# Editing a nanobody against wound-induced protein 1

The target is wound-induced protein 1 from the flowering-plant group Pentapetalae, and the sequence used may be a single domain of it.

Target: MEGEDSEKAKNKTTVTVLYQALTSKDVDVVHFLLAPYLEWWFHGPPTHQHLNRLLTGAPPYDSSFKFIPLSIIAFGSMVLVEGYDDVRSISWVYAWIFTDKIITQVMEYYNTSVTITRLSSLHIRSQLGNCQYVWQSKLSDNKSVPGLVLAL

Starting nanobody (VHH): QVQLQESGGGLVQAGGSLRVSCAASGRDSNFNPMAWFRQAPGKEREFLAAMGVLGKTNYGDSVRGRFTISRDYAKNSVDLQLDGLRPEDTAVYYCAASYNNVVRPSEEDYDYWGQGTQVTVSS

Predicted starting complex, target first:
Amino acid sequence: MEGEDSEKAKNKTTVTVLYQALTSKDVDVVHFLLAPYLEWWFHGPPTHQHLNRLLTGAPPYDSSFKFIPLSIIAFGSMVLVEGYDDVRSISWVYAWIFTDKIITQVMEYYNTSVTITRLSSLHIRSQLGNCQYVWQSKLSDNKSVPGLVLAL
Amino acid sequence: QVQLQESGGGLVQAGGSLRVSCAASGRDSNFNPMAWFRQAPGKEREFLAAMGVLGKTNYGDSVRGRFTISRDYAKNSVDLQLDGLRPEDTAVYYCAASYNNVVRPSEEDYDYWGQGTQVTVSS
């Protein structure tokens, strides 16, 4: 129990550092925090592949996008990050999944209408196979990712 | 609007080498992963290789050690070097891509496909 709360705090701290690096475009720190075997799922319009463009050095069509989080919440081995870009009306959510203290999976959700999504894979099924919480955004409807509901 | 265009196919003798290339074009065509499959007449599509972000790769068992995938982000292209070719490598070679960086051998994980390029290996 206490080890689980300490792990949550460490995971939340890691993701906080990650978003500081993303905001400052410090790609070296981002690469350090991510497993080289990172598995990554993207849900949204392809124009919102902001993380992929940053990490691959691809030319950005919108270089002004900022990874500024509005909330960072830990749930066991997962950390959810939610943000909103007023200027461009871009709503986003990231789910960062840890294995052995390393980020090994990420789910991106941009301006999507996914109603119910279970965050499970073969590697984390035993940890997340029992849904204990249904997450919905507490932001106003015009700022949240439309229709996004996550079973955690 | 996204297009995948294969090139570099042709006729080659057994034991020879060939390089097939796939160029991605269109808005938002910076894919991860990009992959190669092939299909011989009357057979199911077969996974050959995939490359994702951070240099992650996967190879099909039948081609491991003979085929090499490489990526050029500046050209937005993925190549497959085909070495030690055999007549059973004769097939249409397809480029595939996704925005989900999972380099799995299943064709269901790839949303975008090219038209293919023919590779023919003579005995």
């Amino acid at each position: 129990m206490e080890g689980e709360d300490s792990e949550k705090a460490k995971n939340k701290t890691t993701v906080t550092v990650l978003y500081q690096a993303l905001t400052s475009k410090d790609v070296d720190v981002v690469h350090f925090l991510l497993a080289p075997y990172l598995e990554w799922w993207f849900h949204g319009p392809p124009t919102h592949q902001h993380l992929n463009r940053l990490l691959t050095g691809a030319p950005p069509y919108d270089s002004s996008f900022k990874f500024i989080p509005l909330s960072i919440i830990a749930f066991g081995s997962m950390v959810l990050v939610e943000g909103y870009d007023d200027v461009r009306s871009i709503s986003w959510v990231y789910a960062w999944i840890f294995t052995d203290k390393i980020i090994t999976q990420v789910m991106e959700y941009y301006n999507t209408s996914v109603t119910i999504t279970r965050l499970s894979s073969l590697h984390i099924r035993s940890q997340l196979g029992n849904c204990q919480y249904v997450w919905q955004s507490k932001l106003s409807d015009n700022k949240s990712v439309p229709g996004l509901v996550l079973a955690l | 609007q996204v297009q995948l265009q294969e090139s570099g196919g042709g006729l080659v003798q057994a034991g020879g080498s060939l390089r097939v290339s796939c160029a991605a074009s269109g808005r938002d065509s910076n894919f991860n992963p990009m992959a190669w499959f092939r299909q011989a007449p009357g057979k199911e599509r077969e996974f050959l290789a995939a490359m994702g972000v951070l240099g992650k790769t996967n190879y099909g068992d039948s081609v491991r050690g003979r085929f090499t995938i490489s990526r050029d982000y500046a050209k937005n292209s993925v190549d497959l070097q085909l070495d030690g070719l055999r007549p059973e490598d004769t097939a249409v070679y397809y480029c595939a891509a996704s925005y989900n960086n999972v380099v799995r051998p299943s064709e269901e994980d790839y949303d975008y496909w090219g038209q293919g390029t023919q590779v023919t290996v003579s005995s």

The site combines a strand (Glu39 to Phe42), a largely hydrophobic patch around Leu34, Leu38 and Leu55, and a polar stretch containing Gln49, Asn52 and Arg53. Residues are numbered sequentially along each chain, not by an antibody scheme. All structures and binding changes are computed rather than measured, and reflect how a model rates each mutant's interface.

## 1. V102I

V102I, in CDR3, is predicted to boost binding, and the mutant becomes the incumbent. Val102 rests against target Trp41, whereas Ile102 also reaches Glu39. The extra methylene probably covers the strand better, even though binder Lys56 loses its salt bridge to target Glu39 and its hydrogen bond to the Tyr37 backbone.

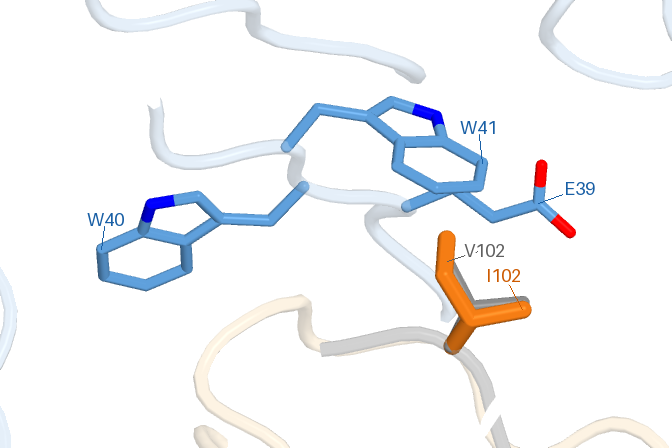
V102I, with the old side chain in gray, the new one in orange, and target Glu39, Trp40 and Trp41 in blue. Throughout, dashed lines are the polar contacts of just the one model drawn; a bond that most other predictions lack is treated as absent in the text.

## 2. S29N and D109E

With S29N in CDR1 and D109E in CDR3, predicted binding is greatly improved, and both edits carry forward. Neither position touches the target steadily, before or after. However, binder Arg27 now meets target Tyr61, and binder Asn30 gains hydrogen bonds to target Gln49 and Arg53. This suggests an indirect adjustment of CDR1, which cannot be assigned to either edit alone.

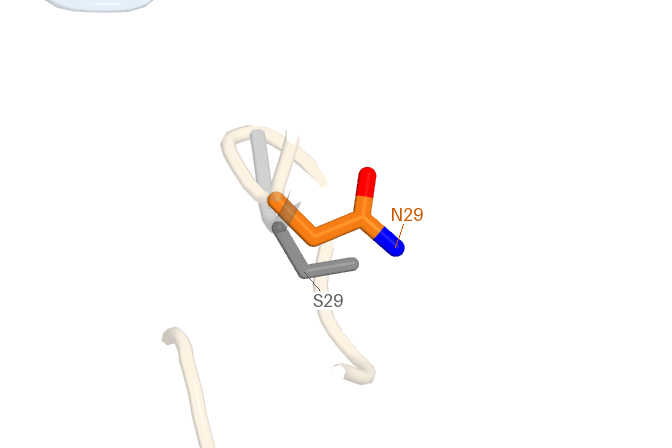
S29N, with no target residue near enough to draw.

## 3. N30G

The CDR1 mutant N30G strongly underperforms in silico. Asn30 hydrogen-bonds to target Gln49 and Asn52 through its backbone and to Arg53 through its side chain, while Gly30 only grazes the first two. Glycine removes the amide and probably loosens the backbone as well.

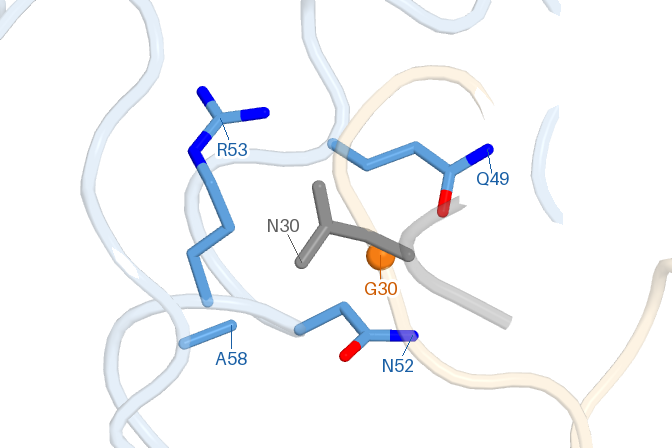
N30G beside target Gln49, Asn52, Arg53 and Ala58.

## 4. N32V and L54I

Together, N32V in CDR1 and L54I in CDR2 are predicted to diminish binding sharply. In the incumbent, Asn32 lies against target Trp40, and Leu54 against target His31, Leu34 and Leu38. The mutant cannot be placed reliably. Both new side chains branch close to the backbone and may fit poorly, but their effects are not separable.

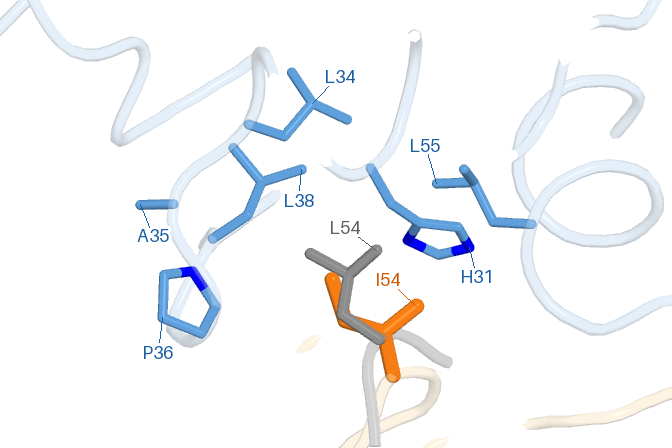
L54I among target His31, Leu34, Pro36, Leu38 and Leu55.

## 5. I102S and E109R

Predicted binding is much reduced by the CDR3 pair I102S and E109R. No dependable binding mode emerges. Small, polar serine is presumably a poor substitute for Ile102 against target Trp41, although the charge reversal at binder position 109 could also be responsible.

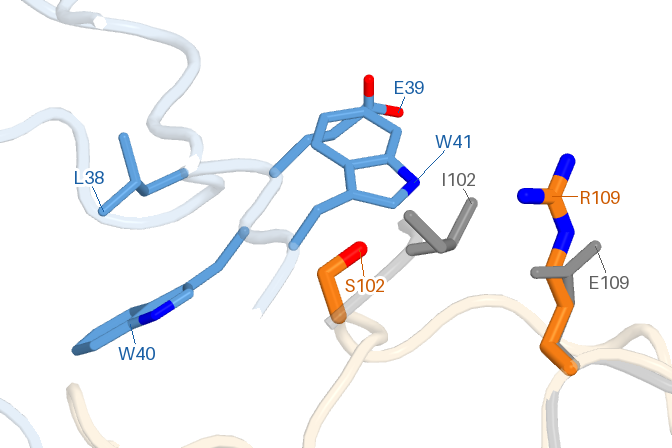
I102S and E109R overlaid on the incumbent's pose, with target Leu38, Glu39, Trp40 and Trp41.

## 6. Y99R

Y99R, in CDR3, underperforms in silico by a wide margin. Arg99 keeps the tyrosine's contacts with target Pro46 and Gln49 and even adds a hydrogen bond to the latter. An aromatic ring probably suits the proline surface better than a flexible, charged chain does.

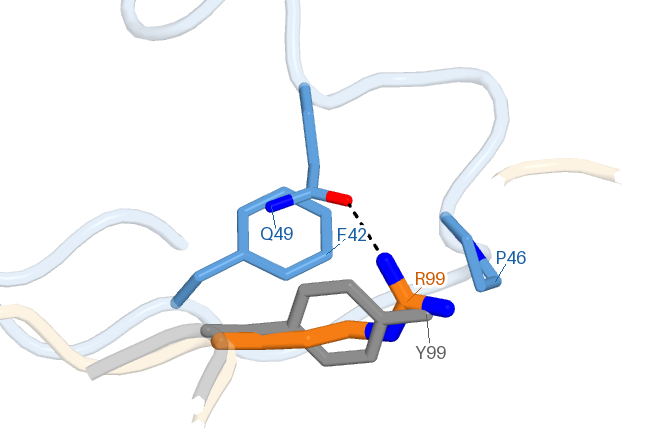
Y99R next to target Phe42, Pro46 and Gln49.

## 7. R27G and D28G

Combining R27G and D28G in CDR1 is predicted to diminish binding greatly. Binder Arg27 and Asp28 lean on target Tyr61 and Pro46, respectively, whereas the glycines hardly reach the surface. Binder Asn30 also loses its hydrogen bond to target Arg53, consistent with a slacker loop.

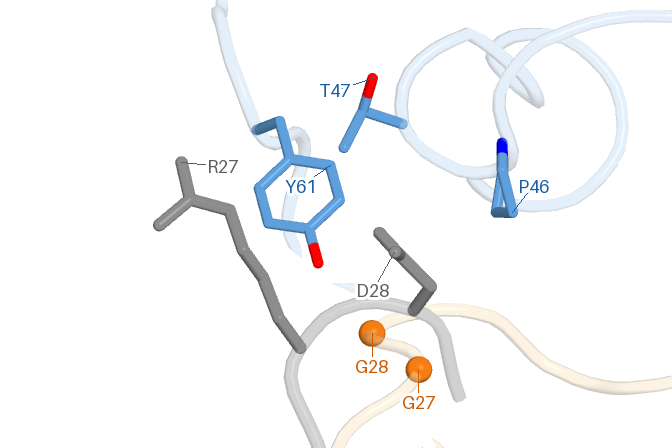
R27G and D28G with target Pro46, Thr47 and Tyr61.

## 8. E109R

With E109R alone, predicted binding is steeply reduced. Neither side chain makes a lasting target contact, yet binder Asn30 and Phe31 lose hydrogen bonds to target Arg53 and Asn52, respectively. Direct contacts at the edited position do not explain the result; the reversed charge may disturb how the binder's loops sit together.

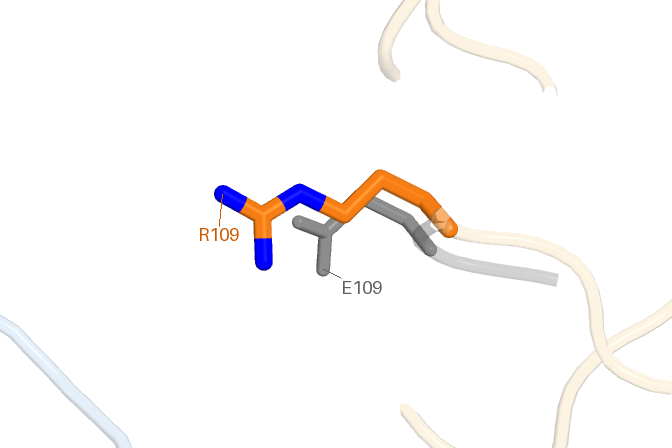
E109R, too far from the target for any of its residues to appear.

## 9. D28N and V53K

The mutant carrying D28N in CDR1 and V53K in CDR2 heavily underperforms in silico. Its placement is uncertain. In the incumbent, Asp28 touches target Pro46, and Val53 sits against target Trp40 and Thr56. A long, charged lysine may not fit there, though the loss of the aspartate's charge may also count.

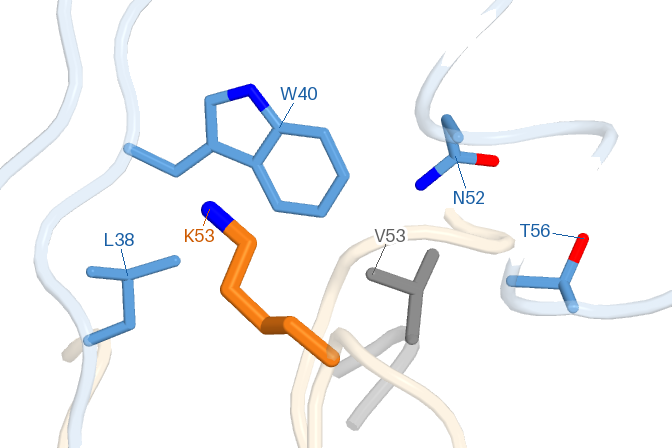
V53K near target Leu38, Trp40, Asn52 and Thr56.

## 10. L54F

L54F is predicted to diminish binding substantially. Phe54 retains the leucine's contacts with target His31, Leu34 and Leu38 and adds Leu55, but CDR1 loses packing against target Tyr61 and Arg53. The bulkier ring may be accommodated at the expense of the fit elsewhere.

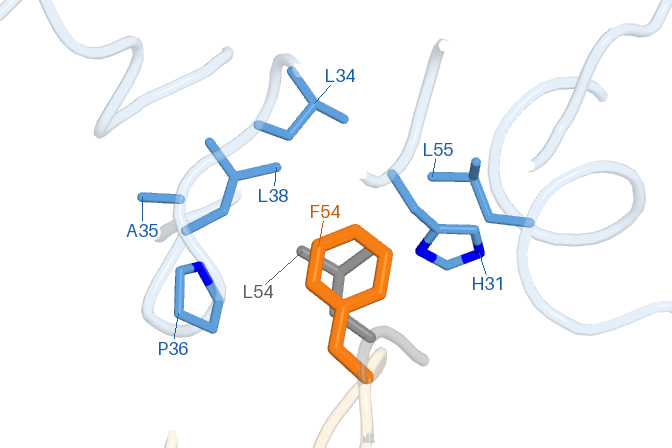
L54F among target His31, Leu34, Leu38 and Leu55.

## 11. N30G and N100G

Pairing N30G with the CDR3 edit N100G leaves predicted binding greatly reduced. Binder Asn100 normally lies on target Trp41 and hydrogen-bonds to the Phe42 backbone. Both glycines make only glancing contact, and the binder shifts on the target. Since N30G is already costly alone, the share due to N100G is unknown.

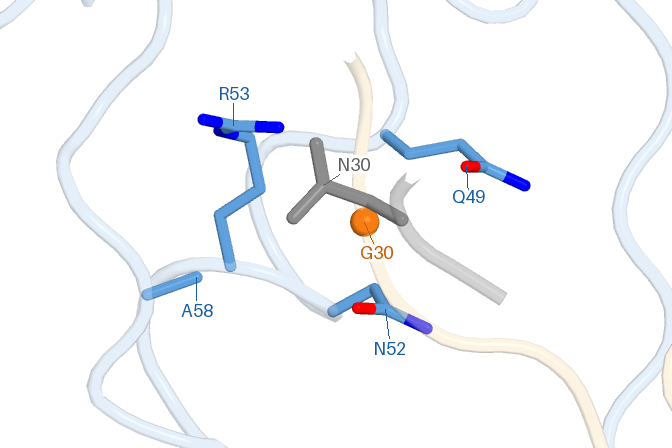
N30G facing target Gln49, Asn52, Arg53 and Ala58.

## 12. R27L

In silico, R27L falls far short of the incumbent. Arg27 packs against target Tyr61, and with leucine the model finds no convincing arrangement of the complex. Arginine's reach and flat, cationic tip may suit the aromatic ring in a way that a shorter hydrocarbon cannot.

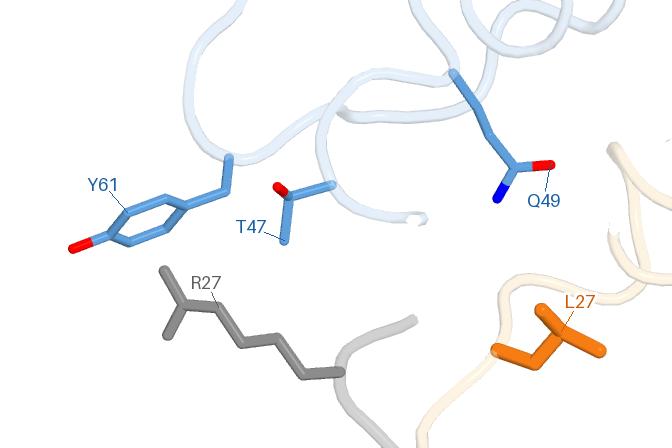
R27L superimposed on the incumbent's pose, with target Thr47, Gln49 and Tyr61.

## 13. P33S and E109D

Predicted binding is improved by P33S in CDR1 together with E109D, which restores the starting aspartate, and this mutant becomes the incumbent. Neither position holds a target contact before or after. Elsewhere, binder Asn32 regains a hydrogen bond to target Asn52, while binder Asp28 and Leu54 pick up target Thr47 and Leu55, respectively. Removing proline may let CDR1 settle, but neither edit is tested alone.

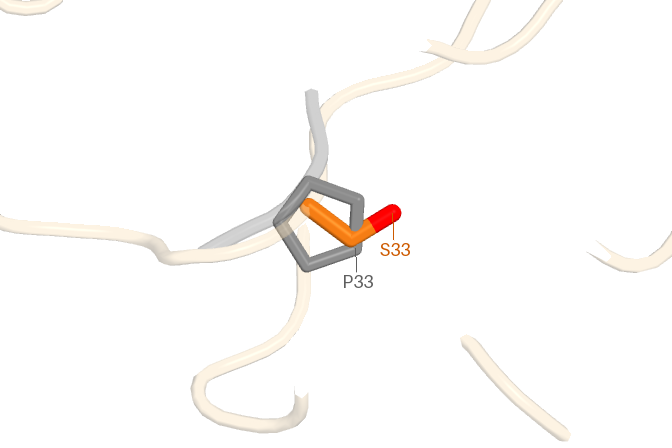
P33S, with no target residue within drawing range.

## 14. F31A and R104E

F31A in CDR1 plus R104E in CDR3 is predicted to diminish binding severely. Ala31 makes a backbone hydrogen bond to target Asn52, which Phe31 only brushes. Meanwhile, the salt bridge from binder Arg104 to target Glu39 gives way to two neighboring negative charges. Repulsion is a plausible cause, though F31A may contribute.

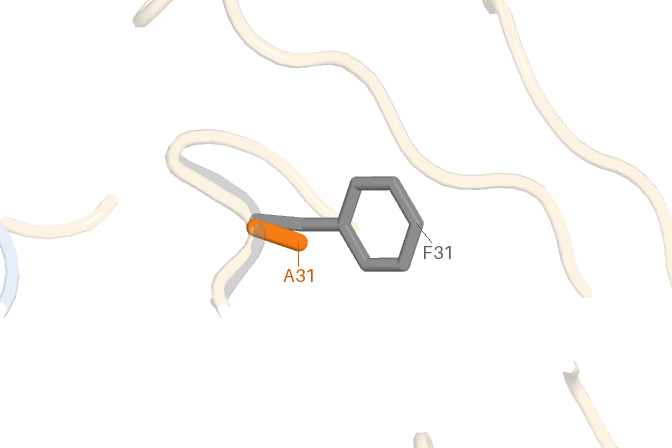
F31A, with no target residue close enough to show.

## 15. L54F and N100R

The mutant combining L54F and N100R greatly underperforms in silico. It has no trustworthy pose from which to read new contacts. L54F is unfavorable alone in the previous incumbent, and arginine may be too long to reproduce the hydrogen bond from binder Asn100 to the target Phe42 backbone.

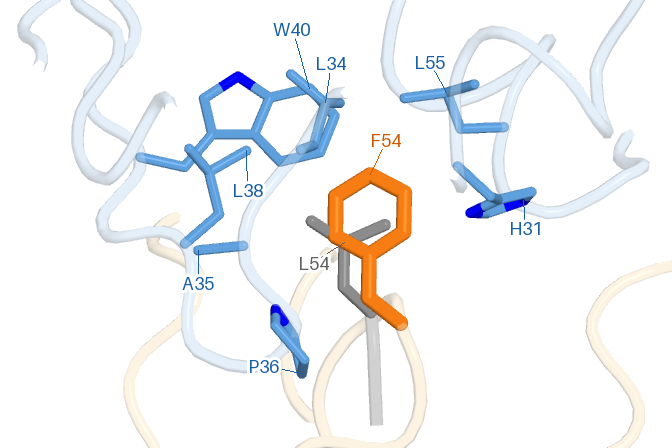
L54F with target His31, Leu34, Pro36, Leu38, Trp40 and Leu55.

## 16. N100E and N101S

With N100E and N101S in CDR3, predicted binding is sharply reduced. The two asparagines hydrogen-bond to the target backbone, Asn100 at Phe42 and Asn101 at Leu38 and Trp40. The mutant's binding mode is unresolved, possibly because the replacements disrupt this pairing with the strand.

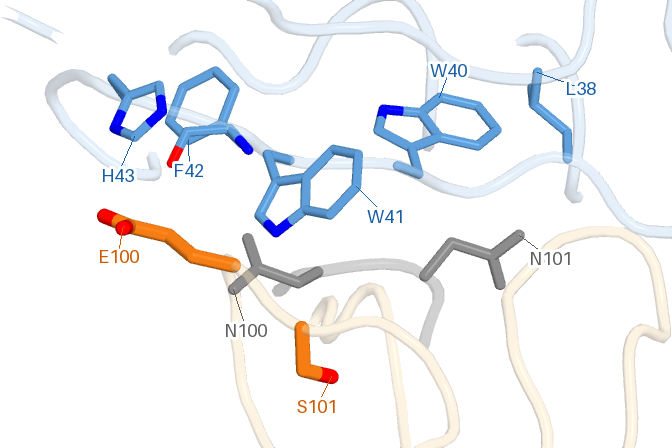
N100E and N101S along target Leu38, Trp40, Trp41, Phe42 and His43.

## 17. L54F and Y99Q

L54F with Y99Q is predicted to diminish binding by a large amount. Phe54 touches target His31 and Leu55 but gives up Leu34, Pro36 and Leu38. Gln99 keeps target Phe42 and Gln49 but loses Pro46. Thinner nonpolar packing at either position could account for the drop.

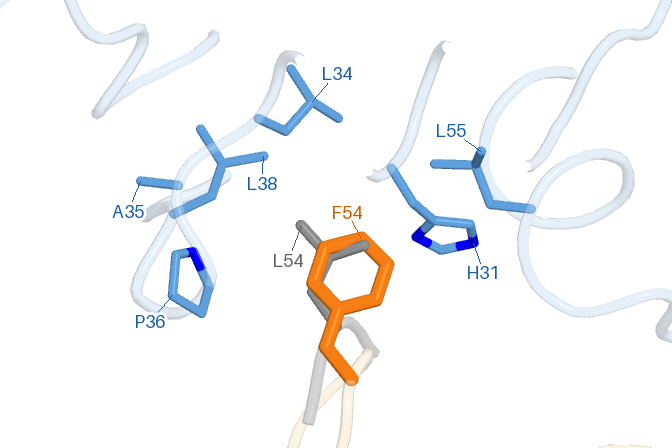
L54F beside target His31, Leu34, Pro36, Leu38 and Leu55.

## 18. N32D

N32D strongly underperforms in silico. Asn32 packs against target Trp40 and hydrogen-bonds to Asn52, and Asp32 adds hydrogen bonds to Trp40 and Gln49. However, it also brings a negative charge close to target Glu108. Repulsion and the cost of burying a carboxylate probably outweigh the added bonds.

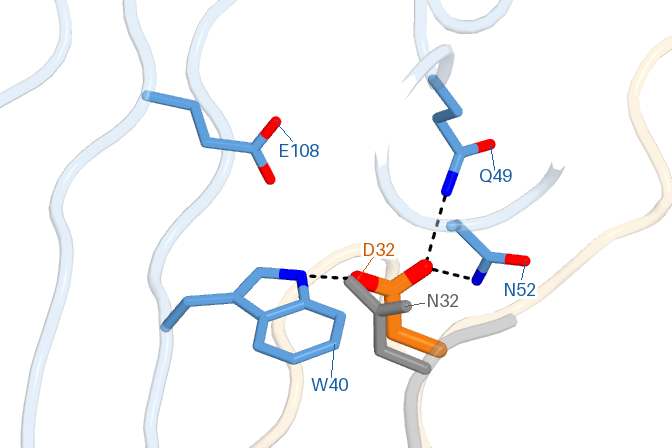
N32D among target Trp40, Gln49, Asn52 and Glu108.

## The final design

Mutant 13 is the best overall, with predicted binding greatly improved over the start. It carries S29N, P33S and V102I, with position 109 back at aspartate.

Final nanobody: QVQLQESGGGLVQAGGSLRVSCAASGRDNNFNSMAWFRQAPGKEREFLAAMGVLGKTNYGDSVRGRFTISRDYAKNSVDLQLDGLRPEDTAVYYCAASYNNIVRPSEEDYDYWGQGTQVTVSS

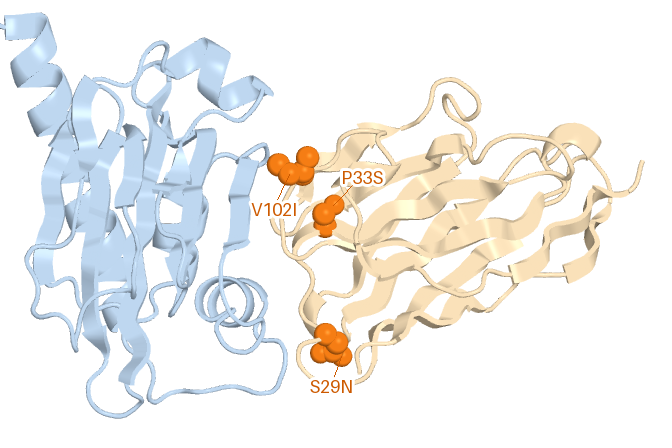
The final complex, with the target in pale blue, the binder in pale orange, and side chains that differ from the start as orange spheres.

## What the target wants from a binder

Along the target strand, the predictions favor a CDR3 with Asn100 and Asn101 for backbone hydrogen bonds, hydrophobic Ile102 over target Trp41, and positive Arg104 opposite target Glu39. Aromatic Tyr99 is preferred against target Phe42 and Pro46. In CDR2, they favor medium-sized aliphatic side chains, with Val53 on target Trp40 and Leu54 in the hydrophobic patch.

In CDR1, they favor the neutral amides Asn30 and Asn32 facing the polar stretch, and the final design pairs Asp28 with target Arg53. Binder Arg27 and an acidic residue at 109 also appear worth keeping, although neither is part of the final interface.

The predictions disfavor glycine at CDR1 contacts, phenylalanine at binder position 54, arginine at 99 or 109, and negative charge near target Glu108 and probably Glu39. Added contacts do not guarantee better predicted binding, and edits outside the interface can move it strongly in either direction.